Recognition of Elongin-C by a helical minibinder

A protein surface that mixes hydrocarbon, aromatic and charged groups poses a double problem: a partner must match its shape and compensate any polar group that it takes out of water. Here the surface belongs to Elongin-C from Hexamita inflata, and the partner is a 75-residue minibinder. All structures and changes in binding are computed predictions, not measurements.

Target sequence: MFGPSAISLKQIFPYDIDIYDEDYIRLMSADGYTFVINKRASIQSNYLKLSQKKQYDLPFSKAVLEVVVKYLYYKLRWSVGVIQNGAIEVAQFPPIPENIAMDVAKASIFLEL

Starting binder sequence: SEMNKKAIIIFLILIFFIPSKIAKELFKILETSKSYEEYLKRMLKLVEEKGKKGEVSPEKTKAIKNFIKKKLKEQ

A model of the two together, with the target as the first chain:
């Protein structure tokens, strides 16, 4: 599953999700924290999908990367049937601390989320 | 600061449906808007323009416009 220093999926994504023996990738925050995520979640980012590396050193803080990872899994879970009868049908995304909101937006552009 | 909390959630939802090139334009609107209402109105105008140019599909354009209009009414 995850290395001794890695933040577990349960800490990052509290929703029920089936975890299989699948390929994983490592995202390293600028302040030294490692996130191990399922490859299926990583391909929700066009940047991660096209690069196809097993590990990325990213210029984002732990706090920003936590939100990014939650967003990747949110997008993976809700990618099907999102528009119905002219309406957007997605679950609400968790609150984002206002002090990192713009940094999260910048990360979304960098990663082509 | 209250604007940033609401606006970032809407921004993250909308970039589901749009190409990354358009997402960069939405980001500039997020950066430069002075209020949540201004932000929503500018996003609506941008989505309408991109829909007319065929850069966003008619189905997506309609759904995004409805979503933004709903958020404007919730003010």
């Amino acid at each position: 599953m995850f290395g001794p220093s890695a933040i577990s999926l349960k800490q990052i994504f509290p929703y029920d999700i089936d975890i299989y023996d699948e390929d994983y990738i490592r995202l390293m925050s600028a302040d030294g924290y490692t996130f191990v995520i399922n490859k299926r979640a990583s391909i929700q980012s066009n940047y991660l999908k096209l690069s196809q590396k097993k590990q990325y050193d990213l210029p984002f803080s732990k706090a920003v990367l936590e939100v990014v990872v939650k967003y990747l899994y949110y997008k993976l879970r809700w990618s099907v049937g999102v528009i119905q009868n002219g309406a957007i049908e997605v679950a609400q995304f968790p609150p984002i601390p206002e002090n990192i909101a713009m940094d999260v937006a910048k990360a979304s552009i960098f990663l082509e989320l | 600061s209250e604007m940033n909390k609401k606006a970032i959630i809407i921004f993250l939802i909308l970039i589901f449906f749009i190409p990354s090139k358009i997402a960069k334009e939405l980001f500039k609107i997020l950066e430069t808007s002075k209020s949540y209402e201004e932000y929503l109105k500018r996003m609506l105008k941008l989505v309408e323009e991109k829909g007319k140019k065929g850069e966003v599909s008619p189905e997506k354009t309609k759904a995004i416009k409805n979503f933004i209009k709903k958020k404007l009414k919730e003010q």

Each candidate mutates the best design so far. Of the residues named below, those numbered 71 and above are the target's, and the rest are the binder's.

1. Ser20Thr + Phe27Met alters helix 2, where Ser20 touches target Glu112 and Phe27 lies against Met102, Ala105, Lys106 and Ile109. The verdict is reduced predicted binding. Thr20 keeps its partner, but Met27 misses Met102, suggesting that a flexible chain covers this target helix less well than a ring.

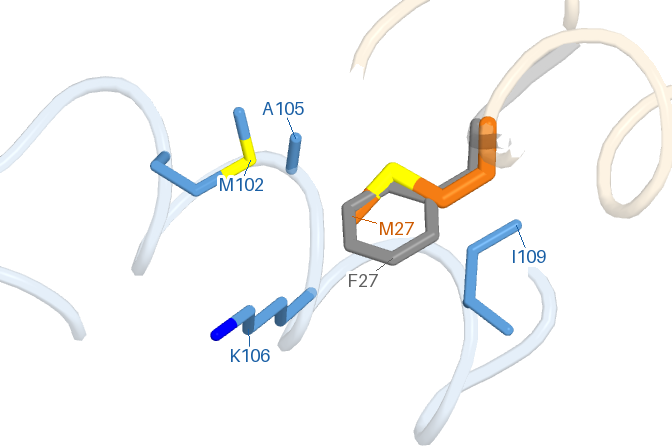
Phe27Met beside target Met102, Ala105, Lys106 and Ile109, with the old side chain gray, the new one orange and target residues blue. Throughout, dashed lines are the polar contacts of just the one model drawn; the text follows the consensus of the predictions, so the two can differ.

2. Leu12Tyr + Lys24Tyr replaces a helix 1 leucine that touches target Tyr71 and Phe93, with a backbone hydrogen bond to Tyr71, and a lysine resting on Ile109. Predicted binding is far down on the best design so far. No reliable bound arrangement emerges; tyrosine may be too bulky for position 12.

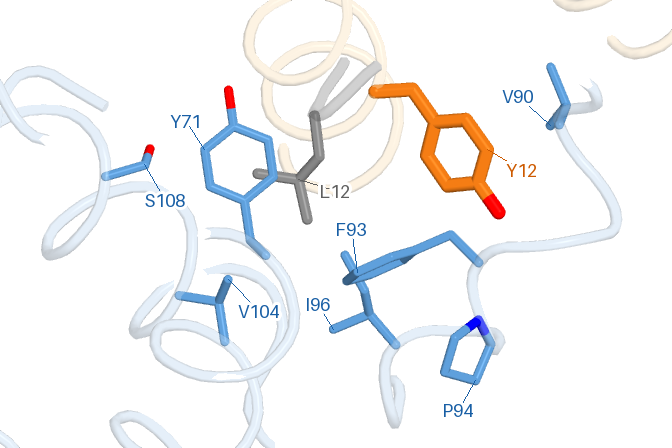
Leu12Tyr among target Tyr71, Phe93, Ile96 and Val104.

3. Leu12Tyr + Glu59Gln pairs the same mutation with one in helix 4, where Glu59 touches target Ile83. With both applied, binding is expected to be greatly reduced. The binder's placement is again uncertain. Suspicion falls on the shared tyrosine, although it is never tested alone.

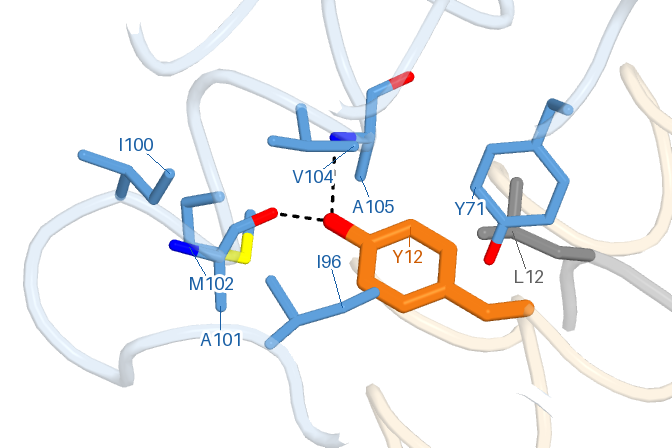
Leu12Tyr with target Tyr71, Ile96, Ala101 and Val104.

4. Lys5Ala + Lys62Glu removes a helix 1 lysine lying against target Glu98 and a helix 4 lysine grazing Gly86. The candidate is predicted to enhance affinity, and both mutations are kept. Ala5 touches Ile96 and Glu98 and makes a backbone hydrogen bond to the latter, while Glu62 stays peripheral. The short alanine may let the main chain approach more closely.

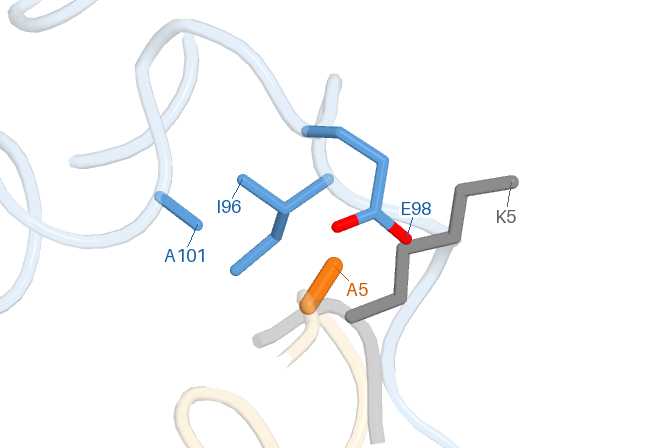
Lys5Ala near target Ile96, Glu98 and Ala101.

5. Phe11Val + Phe67Ala removes rings that rest on target Ala105 and Ile109 (from helix 1) and on Ile88 (from helix 4). The computed verdict is sharply reduced binding. The complex cannot be modelled with confidence, plausibly because nonpolar surface is lost from separate patches at once.

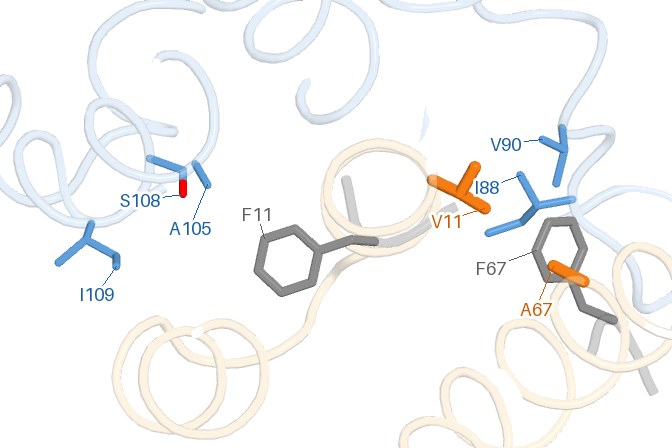
Phe11Val + Phe67Ala with target Ile88, Ala105 and Ile109.

6. Ile8Gln + Phe27Leu changes the helix 1 isoleucine lying on target Ala101 and Ala105, and the ring spanning Met102 to Ile109. Predicted binding falls steeply. There are no trustworthy contacts to inspect, but burying a polar amide against alanine methyl groups would probably be costly.

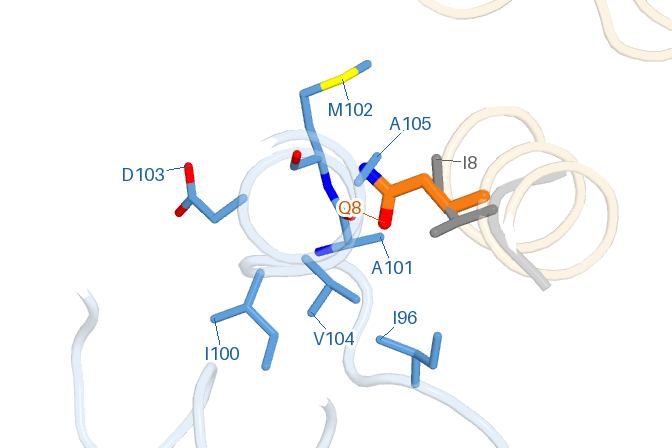
Ile8Gln, superimposed on the earlier design's pose, near target Ala101, Val104 and Ala105.

7. Glu2Gly + Phe16Met alters a loop residue with no lasting target contact and a helix 1 ring now touching target Lys75 and Trp78. With these applied, modelled binding is enhanced, and both are carried forward. Gly2 remains unengaged, whereas Met16 adds Tyr71 and Tyr74 to the ring's partners. Its pliable thioether chain probably fits among the aromatic groups more easily.

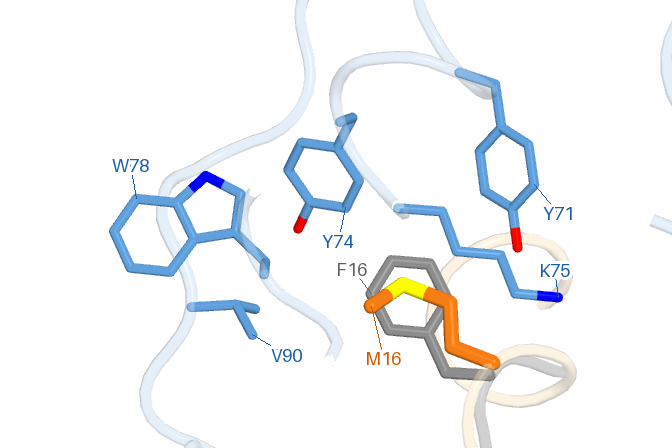
Phe16Met among target Tyr71, Tyr74, Lys75 and Trp78.

8. Leu12Pro + Met16Tyr replaces that methionine in its aromatic cluster and the leucine hydrogen-bonded to target Tyr71. The candidate is predicted to lower affinity greatly. Its bound geometry is unresolved. Proline, lacking an amide hydrogen, may disrupt helix 1, and tyrosine may crowd the cluster.

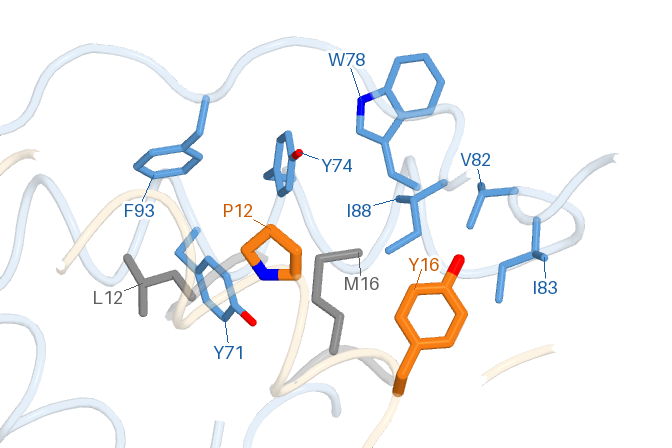
Leu12Pro + Met16Tyr, superimposed on the earlier design's pose, near target Tyr71, Tyr74, Trp78 and Phe93.

9. Ile8Leu + Phe27Ala changes the residue over target Ala101 and Ala105, and the ring over Met102, Ala105, Lys106 and Ile109. The verdict is weaker predicted binding. Leu8 additionally reaches Ile96 and Val104, but Ala27 retains only Ile109. Losing the ring probably outweighs the added packing.

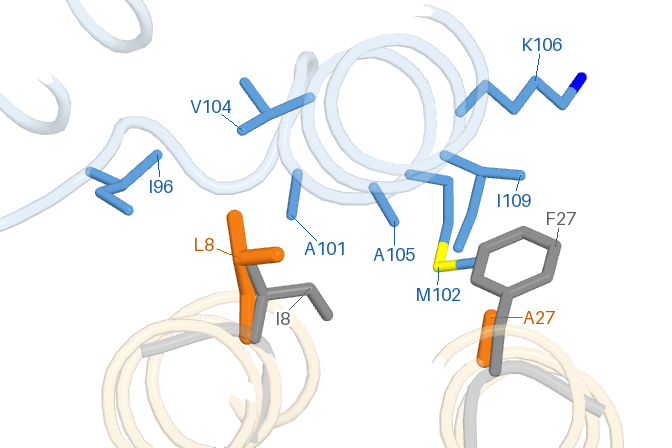
Ile8Leu + Phe27Ala with target Ile96, Met102, Ala105 and Ile109.

10. Phe11Tyr + Ala63Val adds a hydroxyl to the ring on target Ala105 and Ile109 and enlarges a helix 4 residue on Ile83. Computed binding is down on the best design so far. Tyr11 hydrogen-bonds to Ser108 but leaves Ile109. Val63 gains Gly86, Ala87 and Ile88, while binder Asn66 loses its hydrogen bond to the Gly86 backbone. The new contacts apparently fail to repay those displaced.

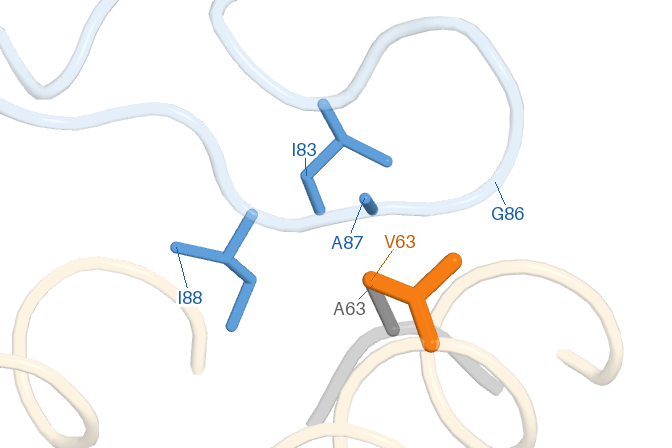
Ala63Val beside target Ile83, Gly86, Ala87 and Ile88.

11. Leu12Ile + Leu30Phe exchanges the leucines that touch target Tyr71 and, from helix 2, Met102. With both applied, binding is expected to be roughly maintained, and neither is adopted. Ile12 keeps the backbone hydrogen bond and adds Phe93, and Phe30 adds Ala101 and Ala105. Binder Phe11 and Lys24 lose Ile109, however, which may cancel the gain.

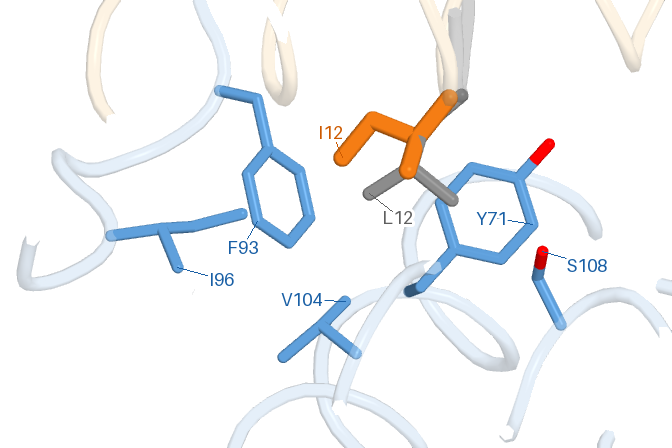
Leu12Ile with target Tyr71, Phe93 and Ile96.

12. Asn4Val + Ile8Val alters helix 1, where Asn4 only brushes target Glu98 and Ile8 covers Ala101 and Ala105. The candidate is modelled as affinity-enhancing and becomes the best design so far. Val4 lies against Glu98 and Met102, both it and Gly2 make backbone hydrogen bonds to Glu98, and Val8 keeps its alanine partners. Together the valines may seat the start of the helix more snugly.

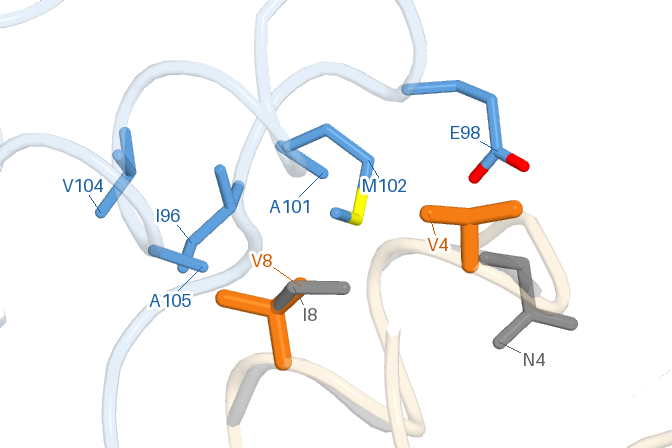
Asn4Val + Ile8Val near target Glu98, Ala101, Met102 and Ala105.

13. Val4Ile + Glu62Lys lengthens the residue on target Glu98 and Met102 and restores lysine where glutamate skims Gly86. The verdict is essentially unchanged predicted binding, so neither is kept. Ile4 reproduces the valine's contacts, and Lys62 settles against Gly86. This hints that the charge at position 62 matters little.

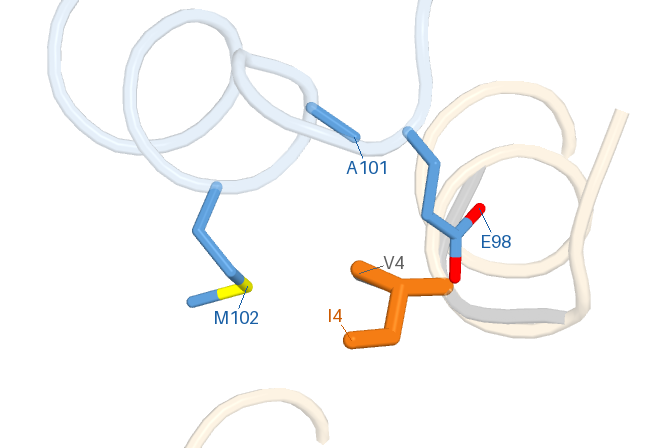
Val4Ile beside target Glu98, Ala101 and Met102.

14. Leu12Ile + Phe67Tyr modifies the residues touching target Tyr71 and Ile88, respectively. Predicted binding is about level with the best design so far, which stands. Ile12 again adds Phe93 and Tyr67 still meets Ile88, so these similar shapes seem to do much the same work.

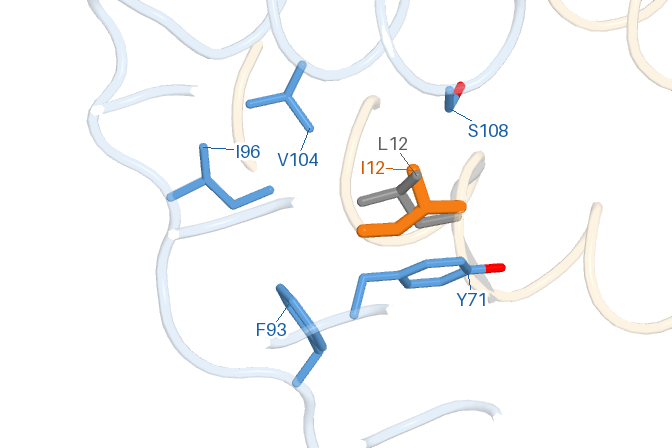
Leu12Ile among target Tyr71, Phe93 and Val104.

15. Val8Met + Ala63Tyr enlarges the valine on target Ala101 and Ala105 and the alanine on Ile83 and Ala87. With these applied, modelled binding is greatly reduced. Met8 adds Ile96 and Val104, but Tyr63 gives up the alanine's partners for Val90, and binder Phe11 loses Ile109. The extra bulk may upset the overall fit.

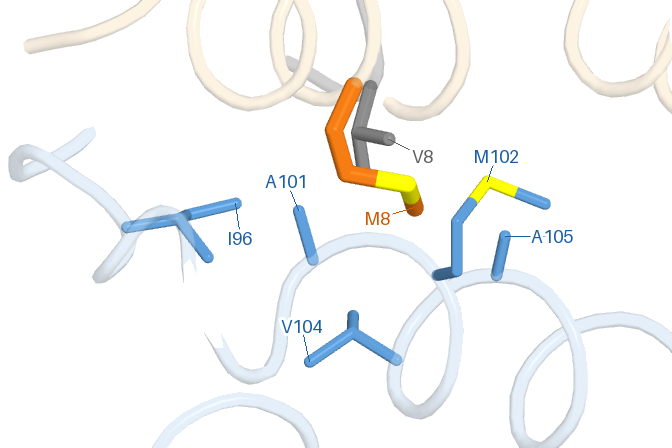
Val8Met with target Ile96, Ala101, Val104 and Ala105.

16. Phe27Glu + Leu30Gln makes polar the helix 2 pair that covers target Met102 and, through the ring, Ala105, Lys106 and Ile109. The candidate is predicted to be strongly affinity-lowering. Glu27 touches only Ile109, forming no salt bridge with Lys106, and Gln30 scarcely reaches Met102 and Ala105. This patch appears to need nonpolar cover.

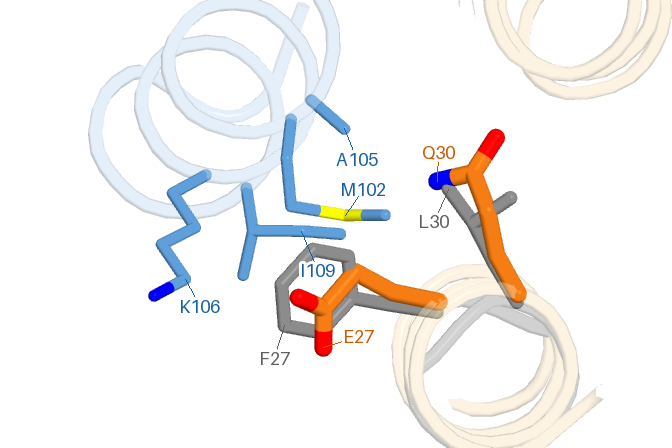
Phe27Glu + Leu30Gln opposite target Met102, Ala105, Lys106 and Ile109.

The best design overall is candidate 12, which carries Glu2Gly + Asn4Val + Lys5Ala + Ile8Val + Phe16Met + Lys62Glu. Its interface is confidently modelled, and its predicted binding is far better than that of the starting design.

Final binder sequence: SGMVAKAVIIFLILIMFIPSKIAKELFKILETSKSYEEYLKRMLKLVEEKGKKGEVSPEKTEAIKNFIKKKLKEQ

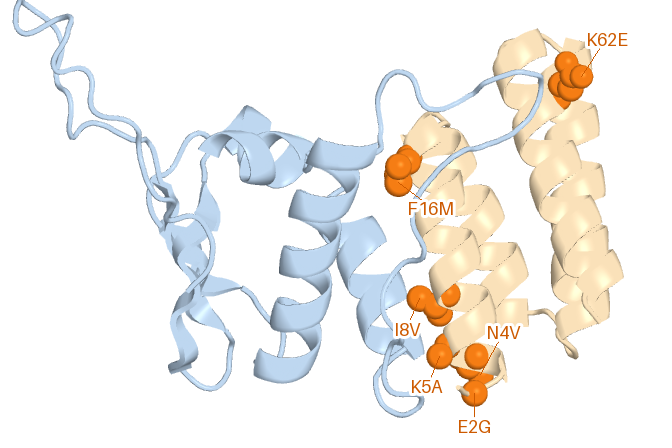
The whole final complex, with the target pale blue, the binder pale orange and side chains that differ from the start as orange spheres.

The predictions favor a largely nonpolar binder face, although paired mutations leave individual contributions inferred. On helix 1 they favor valine or isoleucine at position 4 and alanine at 5, with the backbone hydrogen-bonded to target Glu98. Further along, they favor compact valine at 8, phenylalanine at 11, leucine or isoleucine at 12 against target Tyr71, and flexible methionine at 16 among the target's aromatic residues. Binder Ile9 and Phe17 also supply nonpolar contacts but are never varied.

On helix 2, the favored arrangement is phenylalanine at 27 and a hydrophobic residue at 30, covering the target helix from Met102 to Ile109. On helix 4, it is alanine at 63, a hydrogen-bonding asparagine at 66 and an aromatic ring at 67, facing the target loop from Ile83 to Ile88. The predictions disfavor candidates with tyrosine or proline at 12, polar side chains at 8, 27 or 30, added bulk at 63, or the rings removed from 11, 27 or 67.